Nanobody design against a Peribacillus Mur ligase domain-containing protein

The surface covered by this nanobody (VHH) consisted mostly of loops, with a few helical residues, and mixed small hydrophobic side chains with serines and charged groups. It belonged to a Mur ligase domain-containing protein from Peribacillus, of which the sequence below may be a single domain.

Target sequence: MLLKDIWKEAINRDLPKDVEHISIAAVTDNSKEIKKGYLFVAVAGYKSDGHNYIKDAIRLGASAVIGNRDIKGLEVPYLRVKNSRKALGLIAKRFYGDPSKK

Starting nanobody: EVQLVESGGGLVQTGDSLRLSCAASGSISGMDYAAWFRQAPGKQRELVARVYRTGGIEYADFAKVRFTISRDTAKQTVYLQMSSLRPEDTAVYYCAVHLRINRYWGQGTQVTVSS

Computed backbone of the complex, before any changes:
Amino acid sequence: MLLKDIWKEAINRDLPKDVEHISIAAVTDNSKEIKKGYLFVAVAGYKSDGHNYIKDAIRLGASAVIGNRDIKGLEVPYLRVKNSRKALGLIAKRFYGDPSKK
Amino acid sequence: EVQLVESGGGLVQTGDSLRLSCAASGSISGMDYAAWFRQAPGKQRELVARVYRTGGIEYADFAKVRFTISRDTAKQTVYLQMSSLRPEDTAVYYCAVHLRINRYWGQGTQVTVSS
Repeated sequence: MLLKDIWKEAINRDLPKDVEHISIAAVTDNSKEIKKGYLFVAVAGYKSDGHNYIKDAIRLGASAVIGNRDIKGLEVPYLRVKNSRKALGLIAKRFYGDPSKK
Repeated sequence: EVQLVESGGGLVQTGDSLRLSCAASGSISGMDYAAWFRQAPGKQRELVARVYRTGGIEYADFAKVRFTISRDTAKQTVYLQMSSLRPEDTAVYYCAVHLRINRYWGQGTQVTVSS
């Protein structure tokens, strides 16, 4: 699935044209689940902040990263959003379907 | 499956210019982006510049003024033009290409800038 196809309807901001055609195989907020072609979404949880695991996710094969902090110079494109937990939910709905809707 | 070979490195003096080349063994026309990274001894590898399939470009702050990334899609080659070189630019420079779900790396080319 192309990044533009999971972004355009899921996120209430324009996706930069430069990253629209990046191929995404899956999406997760768990850096340990990352495989080649995955989109990693950095989200703060109860125990830890997902932003601390961005480099691990890249080493495991993430093709792009979404987060809510100002980060530069990553080995893959980084997309900053205001609310990464909301972005994760919207993107996962687009990618896997909405289990709350038939 | 895609091999990348960097060239154009060497020993130069402060203020000199160099042009690095990254030649691909196969087609990179479907790439999402290509990039140059550098790694100085004892330091982490850092982004120098990235060029997207669209032609959009991203530079590291230290590279914005002095370095230019470009590509020749007909020759499957990515370039880094470096000018006003300084001793702190001394590093191994690596080319990388992101193609579909894979990221390919070259072996690196050494750039050494003497005072």

All structures and outcomes here came from prediction, not from experiment. Numbering runs sequentially along each chain and follows no antibody scheme. Mutations always refer to the nanobody, and each candidate was built on the running best and compared with it.

Candidate 1 carried H98T in CDR3, where the histidine had hydrogen-bonded to target S63. Computed binding was essentially unchanged, and the starting design remained the running best. Threonine found no lasting partner, and the nanobody's I101 lost its contact with target K36. The histidine's bond therefore seemed to be worth little.

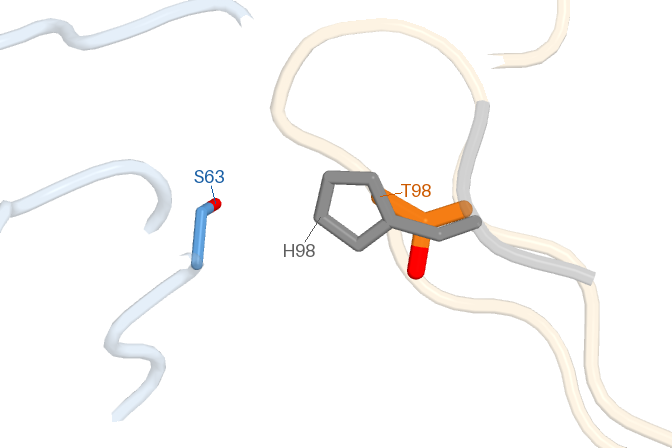
H98T beside target S63, with the old side chain in gray, the new one in orange and target residues in blue. In every panel, a dashed line is a polar contact in that particular model; the text goes by what most predictions agree on, which may be fewer bonds.

Candidate 2 combined S29A and Y33F in CDR1 with I101G in CDR3. S29 had made no consistent contact, Y33 had rested on target P77, and I101 had lain against target K36 and G37. The candidate ranked higher and became the running best. F33 covered target V76 as well as P77, and the nanobody's H98 now leaned on target S63. A29 stayed uninvolved, while G101 only grazed the surface. A ring without a hydroxyl may have suited the nonpolar valine and proline, though no mutation was tested separately.

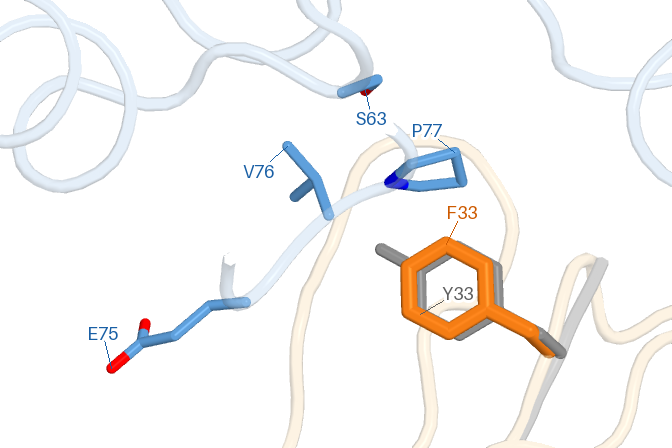
Y33F with target S63, E75, V76 and P77.

Candidate 3 brought R53N in CDR2 together with G101Q and N102Q in CDR3. R53 had brushed target H21, G101 had skimmed target K36, G37 and S63, and N102 had hydrogen-bonded to K36. The result was a predicted gain, and all three were carried forward. Q101 hydrogen-bonded to target S23, including its backbone, and lay against S23, K36 and G37. Q102 kept the K36 bond, and N53 made no regular contact. Glutamine's reach and its amide, which both donates and accepts hydrogen bonds, plausibly suited the surface facing position 101.

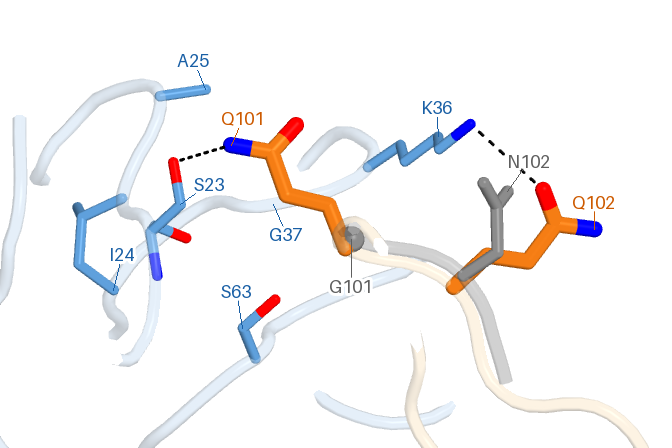
G101Q and N102Q among target S23, I24, A25, K36, G37 and S63.

Candidate 4 tried F33M, T54I and G56P. F33 had covered target V76 and P77. In CDR2, T54 had sat against target D18 and hydrogen-bonded to it, while G56 had only just reached that residue. Computed binding went down sharply, and the mutations were dropped. The model could not place the nanobody reliably, so there were no new contacts to read. Isoleucine lacks threonine's hydroxyl, methionine has no ring and proline restricts the backbone, and any of these might have been responsible.

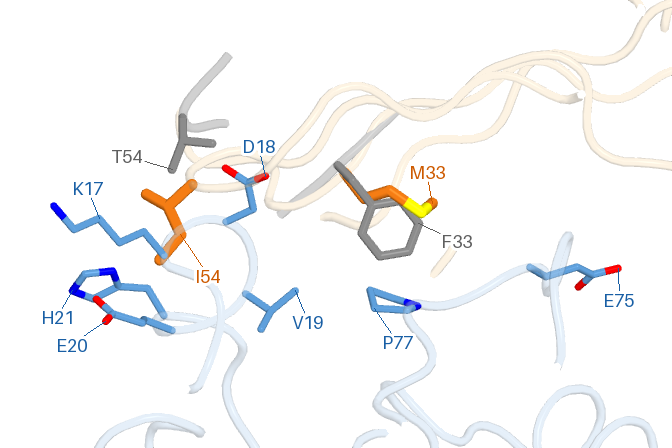
T54I and F33M overlaid on the earlier design's pose, with target K17, D18, V19, E20, H21, E75 and P77.

Candidate 5 introduced R50K, G56T and Q101R. R50, in CDR2, had hydrogen-bonded to the backbone of target L74, G56 had grazed target D18, and Q101 had bonded to target S23 while touching K36 and G37. By the model, this candidate was much less likely to bind, and it was discarded. Yet K50 bonded to the backbone of target L74 and V76, T56 to D18, and R101 to S23 and the I24 backbone. Elsewhere, the nanobody's Y52 lost target V19 and its Q102 lost the bond to target K36. Those losses, or a positive charge placed near K36, may have outweighed the new bonds.

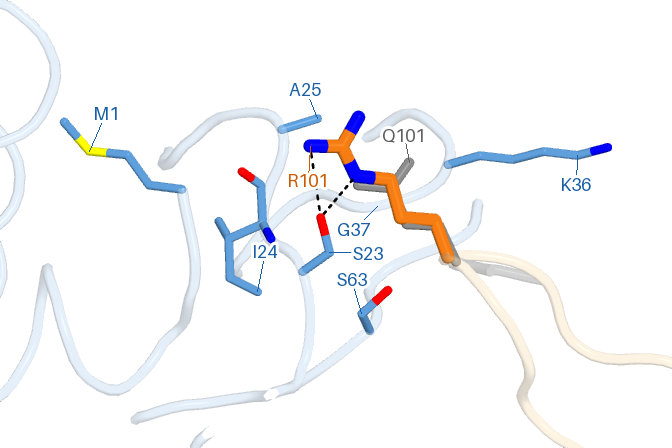
Q101R with target M1, S23, I24, A25, K36, G37 and S63.

Candidate 6 made the single mutation Q101G, removing the side chain that had bonded to target S23 and lain along K36 and G37. It underperformed heavily in silico, and Q101 stayed. Glycine made only glancing contacts, and neighboring Q102 lost its bond to target K36. Since N53 and Q102 were still present, the comparison pointed to Q101 as necessary for candidate 3's gain, perhaps partly because it steadied the loop.

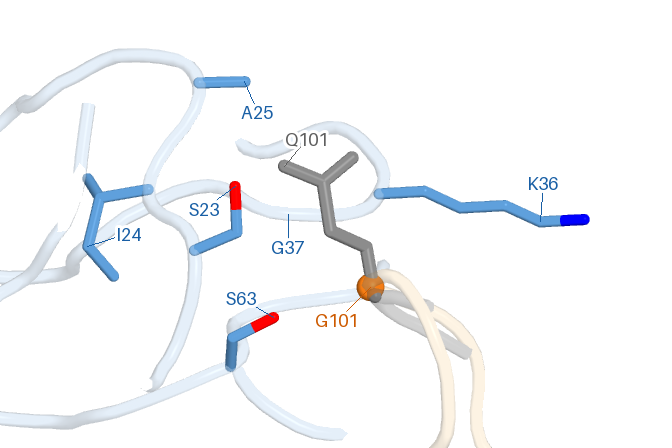
Q101G with target S23, I24, A25, K36, G37 and S63.

In candidate 7 the mutations were D32F, G56N and Q102N. D32, in CDR1, had rested against target I22, G56 had been at the edge of target D18, and Q102 had bonded to target K36. A large predicted loss followed, leaving the running best unchanged. No dependable binding pose emerged. A phenyl ring beside isoleucine looks reasonable chemically, but it may have been too bulky, and the other two mutations could equally have been at fault.

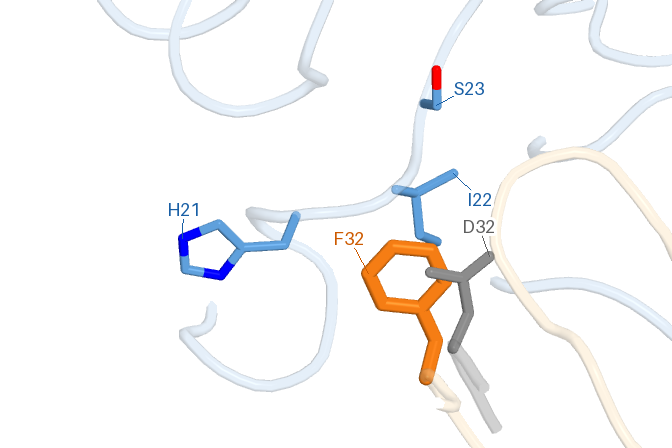
D32F near target H21, I22 and S23.

Candidate 8 changed one residue, H98Q, where histidine had both touched target S63 and hydrogen-bonded to it. Computed binding went up, making this the running best. Q98 stayed against S63 and bonded to its backbone. The nanobody's Q101 gave up its contact with target K36 and its bond to the S23 backbone, but still bonded to S23. The flexible glutamine probably reached a better hydrogen-bond geometry than histidine's rigid ring, at a spot where the short threonine had made no lasting contact.

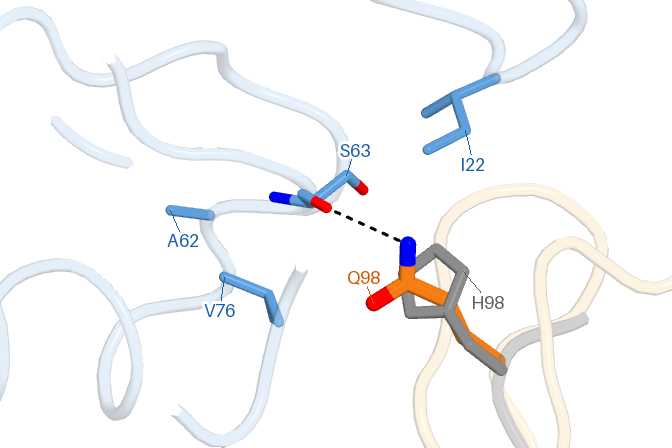
H98Q with target I22, A62, S63 and V76.

Candidate 9 carried F33P, R50A and G56V. F33 had lain over target V76 and P77, R50 by now bonded to the backbone of both target L74 and E75, and G56 had brushed target D18. It ranked far lower and was set aside. Its position on the target was too uncertain to interpret. Removing the ring and the arginine together likely stripped much of the support along the target's L74 to P77 stretch.

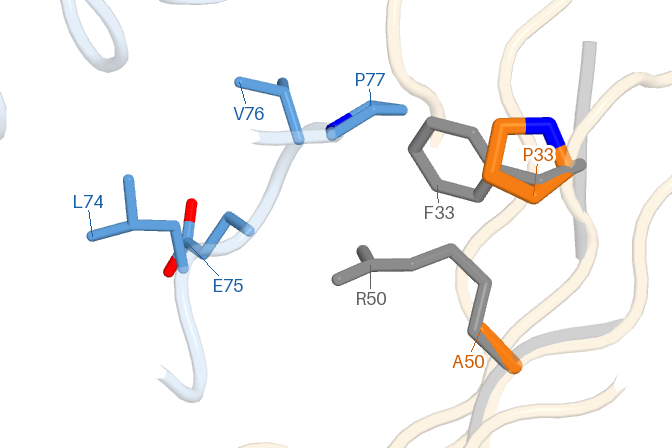
F33P and R50A superposed on the earlier design's pose, with target L74, E75, V76 and P77.

Candidate 10 combined Y52F, G56E and Q101R. Y52, in CDR2, had nestled against target D18, V19 and P77, G56 had skimmed D18, and Q101 had bonded to target S23 and touched G37. The model judged it far less likely to bind, so nothing was kept. It had no trustworthy pose. Glutamate near the target's D18 could have been repelled, and arginine at 101 had appeared in a heavy loss before, but neither effect was isolated.

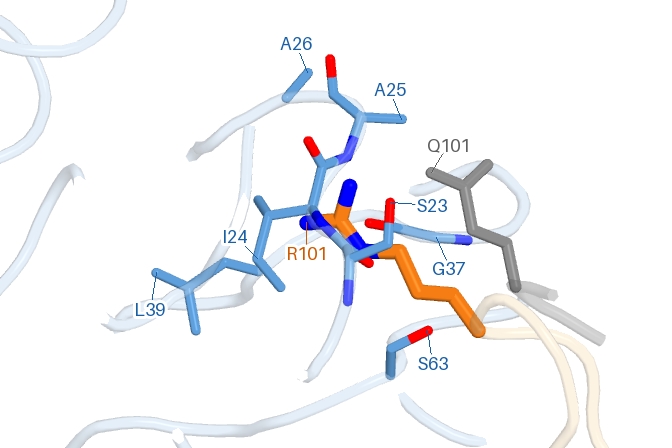
Q101R laid onto the earlier design's pose, with target S23, I24, A25, A26, G37, L39 and S63.

Candidate 11 restored the starting residue through Q101I, replacing the glutamine that had bonded to target S23 and rested on S23 and G37. Computed binding fell steeply, and the glutamine was retained. Isoleucine touched only target G37. The nanobody's Q98 also lost its hold on target S63, and F33 lost target V76. Hydrophobic bulk apparently could not stand in for a polar anchor that helped seat other parts of the interface.

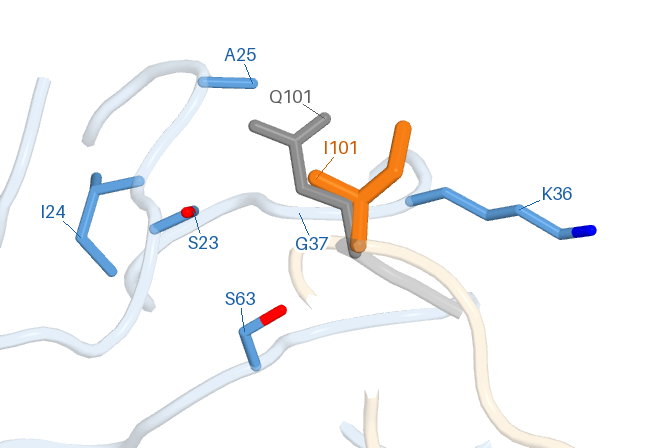
Q101I with target S23, I24, A25, K36, G37 and S63.

Candidate 12 tested D32Y, G56L and Q101L. The old residues had, respectively, leaned on target I22, grazed target D18, and bonded to target S23 beside G37. This was a large predicted loss, and the running best stood. The complex could not be modelled with confidence. Leucine, like isoleucine, cannot hydrogen-bond through its side chain, which might have been enough, although added bulk at 32 and 56 may also have counted.

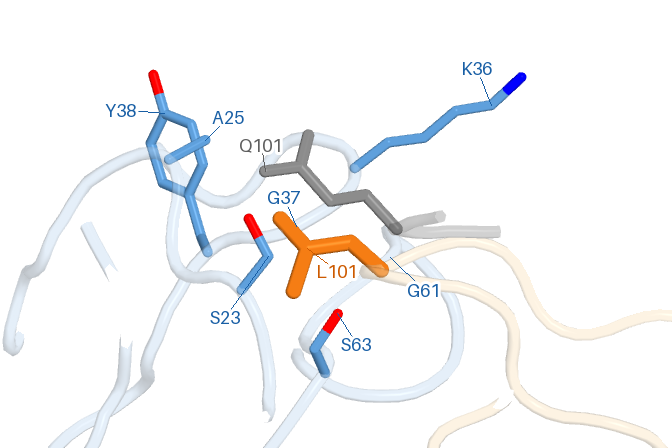
Q101L overlaid on the earlier design's pose, with target S23, A25, K36, G37, Y38, G61 and S63.

Candidate 13 made three conservative mutations, Y52F, G56A and Q102N. Y52 had contacted target D18, V19 and P77, G56 had scarcely met D18, and Q102 had both bonded to target K36 and lain against it. The candidate underperformed by a wide margin in silico and was not kept. F52 held D18 and P77 but lost V19, A56 pressed on D18, and N102 kept only the hydrogen bond to K36. These modest shifts did not readily explain so large a drop. Glycine at 56 may have allowed a backbone shape that even alanine disfavors.

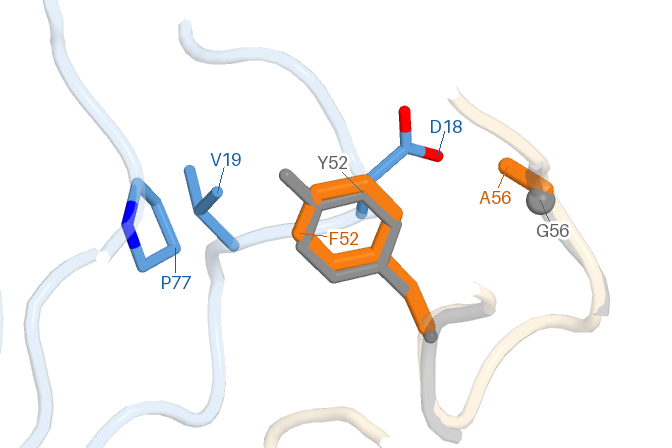
Y52F and G56A with target D18, V19 and P77.

Candidate 14 carried R50D, G56R and R103K. R50 had bonded to the backbone of target L74 and E75, and G56 had brushed target D18. R103, in CDR3, had bonded to the backbone of target I58 and A62 while resting on V76. It ranked much lower and was dropped. No reliable pose was found. Aspartate cannot normally donate hydrogen bonds to backbone carbonyls and would have sat near the acidic E75, while lysine may have bridged two carbonyls less well than arginine.

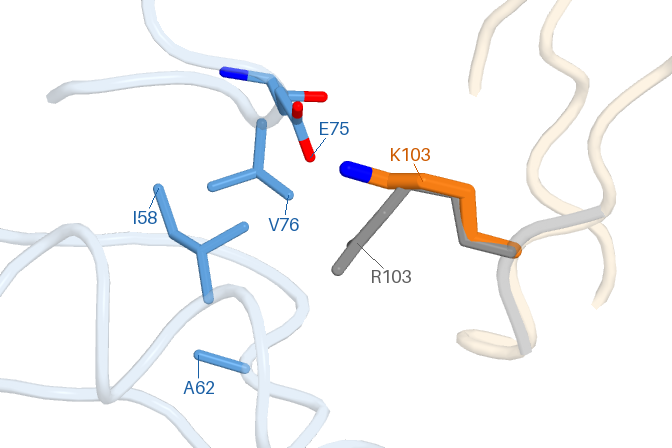
R103K superposed on the earlier design's pose, with target I58, A62, E75 and V76.

Candidate 15 brought together D32L, R50L and G56P. D32 had touched target I22, R50 had held the backbone of target L74 and E75, and G56 had lain just within reach of target D18. Computed binding went far down, and the running best stayed in place. The model settled on no clear arrangement of the two chains. Leucine could not have replaced the bonds made by R50, and proline may have distorted CDR2, so the effect of L32 remained unknown.

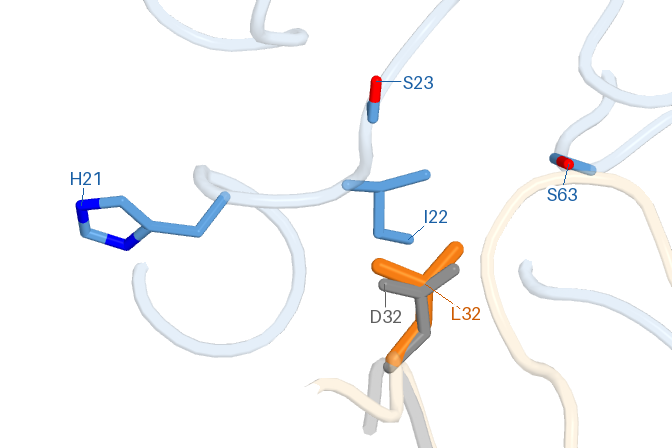
D32L laid onto the earlier design's pose, with target H21, I22, S23 and S63.

Candidate 16 combined T54G, Q98H and Q101G, at residues that had hydrogen-bonded to target D18, the S63 backbone and S23, respectively. It was much less likely to bind, by the model, and was discarded. G54 lost touch with the target, H98 bonded to S63 as it had earlier, and G101 only skimmed the surface. A new salt bridge between the nanobody's D61 and target K72 did not compensate. The result fitted the earlier single mutations, which had favored glutamine at both 98 and 101.

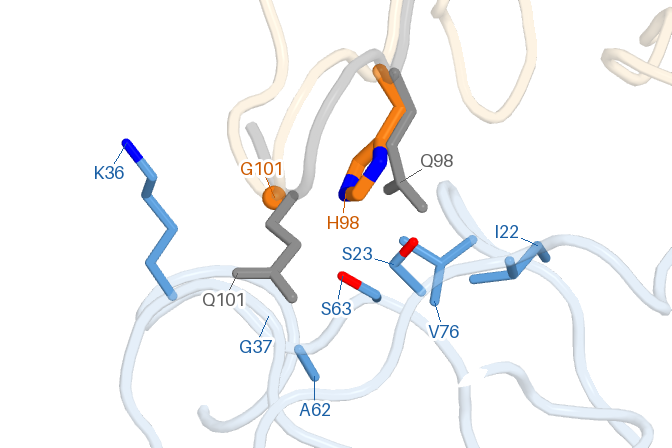
Q101G and Q98H with target I22, S23, K36, G37, A62, S63 and V76.

Candidate 17 tried Y52I, T54E and Q98S. Y52 had spanned target D18, V19 and P77, T54 had bonded to D18, and Q98 had bonded to the backbone of target S63. The predicted loss was large, and none was carried forward. The pose was too uncertain to show contacts. Plausible causes included the missing aromatic ring, a negative charge facing D18, and a serine too short to reach S63.

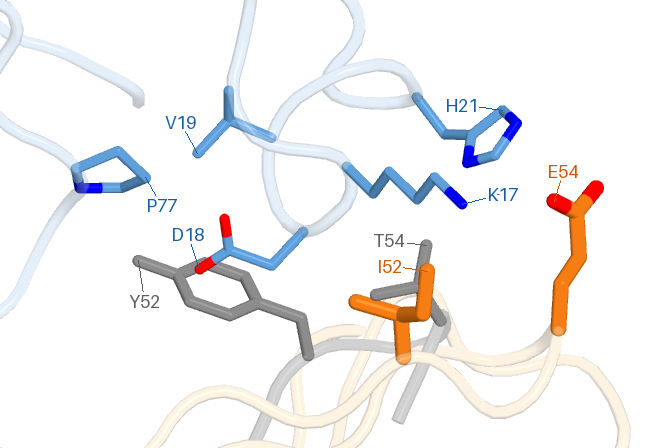
Y52I and T54E with target K17, D18, V19, H21 and P77.

Candidate 18 carried Y52P alone, replacing the ring that had lain against target D18, V19 and P77. It ranked far below the running best, which was kept. The model again produced no credible pose. This loss belonged to position 52, though it could have reflected either the missing ring or proline's disturbance of the CDR2 backbone.

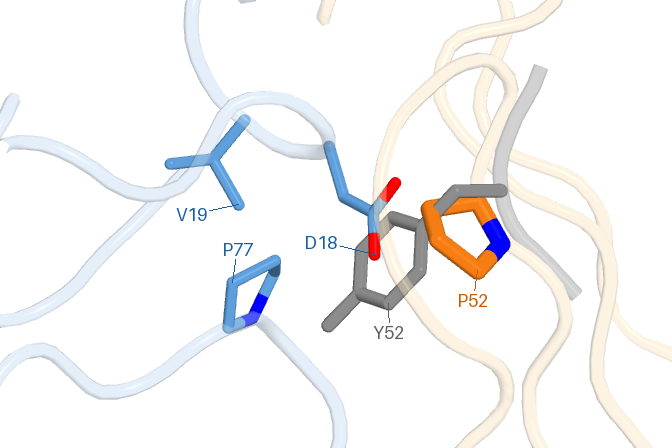
Y52P overlaid on the earlier design's pose, with target D18, V19 and P77.

The best design overall was candidate 8, which differed from the start by S29A, Y33F, R53N, H98Q, I101Q and N102Q. It ranked far higher than the starting nanobody in predicted binding, and its interface was modelled with confidence.

Final nanobody: EVQLVESGGGLVQTGDSLRLSCAASGSIAGMDFAAWFRQAPGKQRELVARVYNTGGIEYADFAKVRFTISRDTAKQTVYLQMSSLRPEDTAVYYCAVQLRQQRYWGQGTQVTVSS

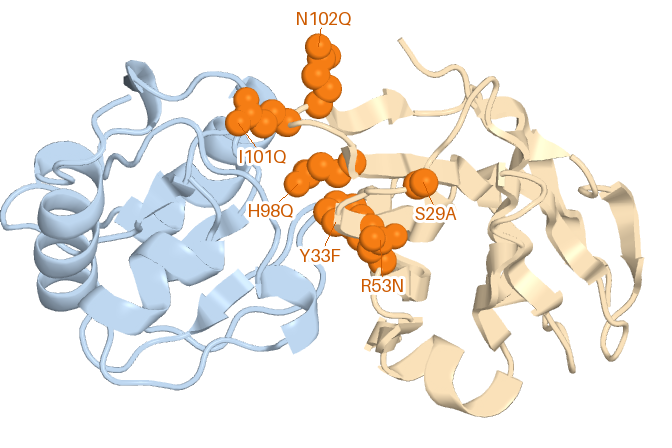
The whole final complex, with the target in pale blue, the nanobody in pale orange and side chains that differ from the start as orange spheres.

The predictions favored a CDR3 with long, polar side chains. The clearest evidence was for Q101, bonded to target S23, and Q98, bonded to the backbone of target S63. Beside them, Q102 held target K36 and R103 reached the backbone of target I58 and A62. The favored design also set aromatic rings, F33 and Y52, around target P77 and the nearby valines, and placed hydrogen-bond donors at R50, for the target's L74 and E75 backbone, and at T54, for target D18. D32 rested on target I22. The framework contacts were never varied: F37 and W105 lay against target E75, R45 formed a salt bridge with it, and L47 touched target G73.

The predictions argued most directly against glycine or isoleucine in place of Q101, and against proline at 52. Every candidate that replaced G56, D32, R50 or T54 also lost heavily in the model, but always with other mutations present, so keeping those residues was the cautious reading. Extra hydrogen bonds or a new salt bridge did not rescue candidates that disturbed the existing anchors.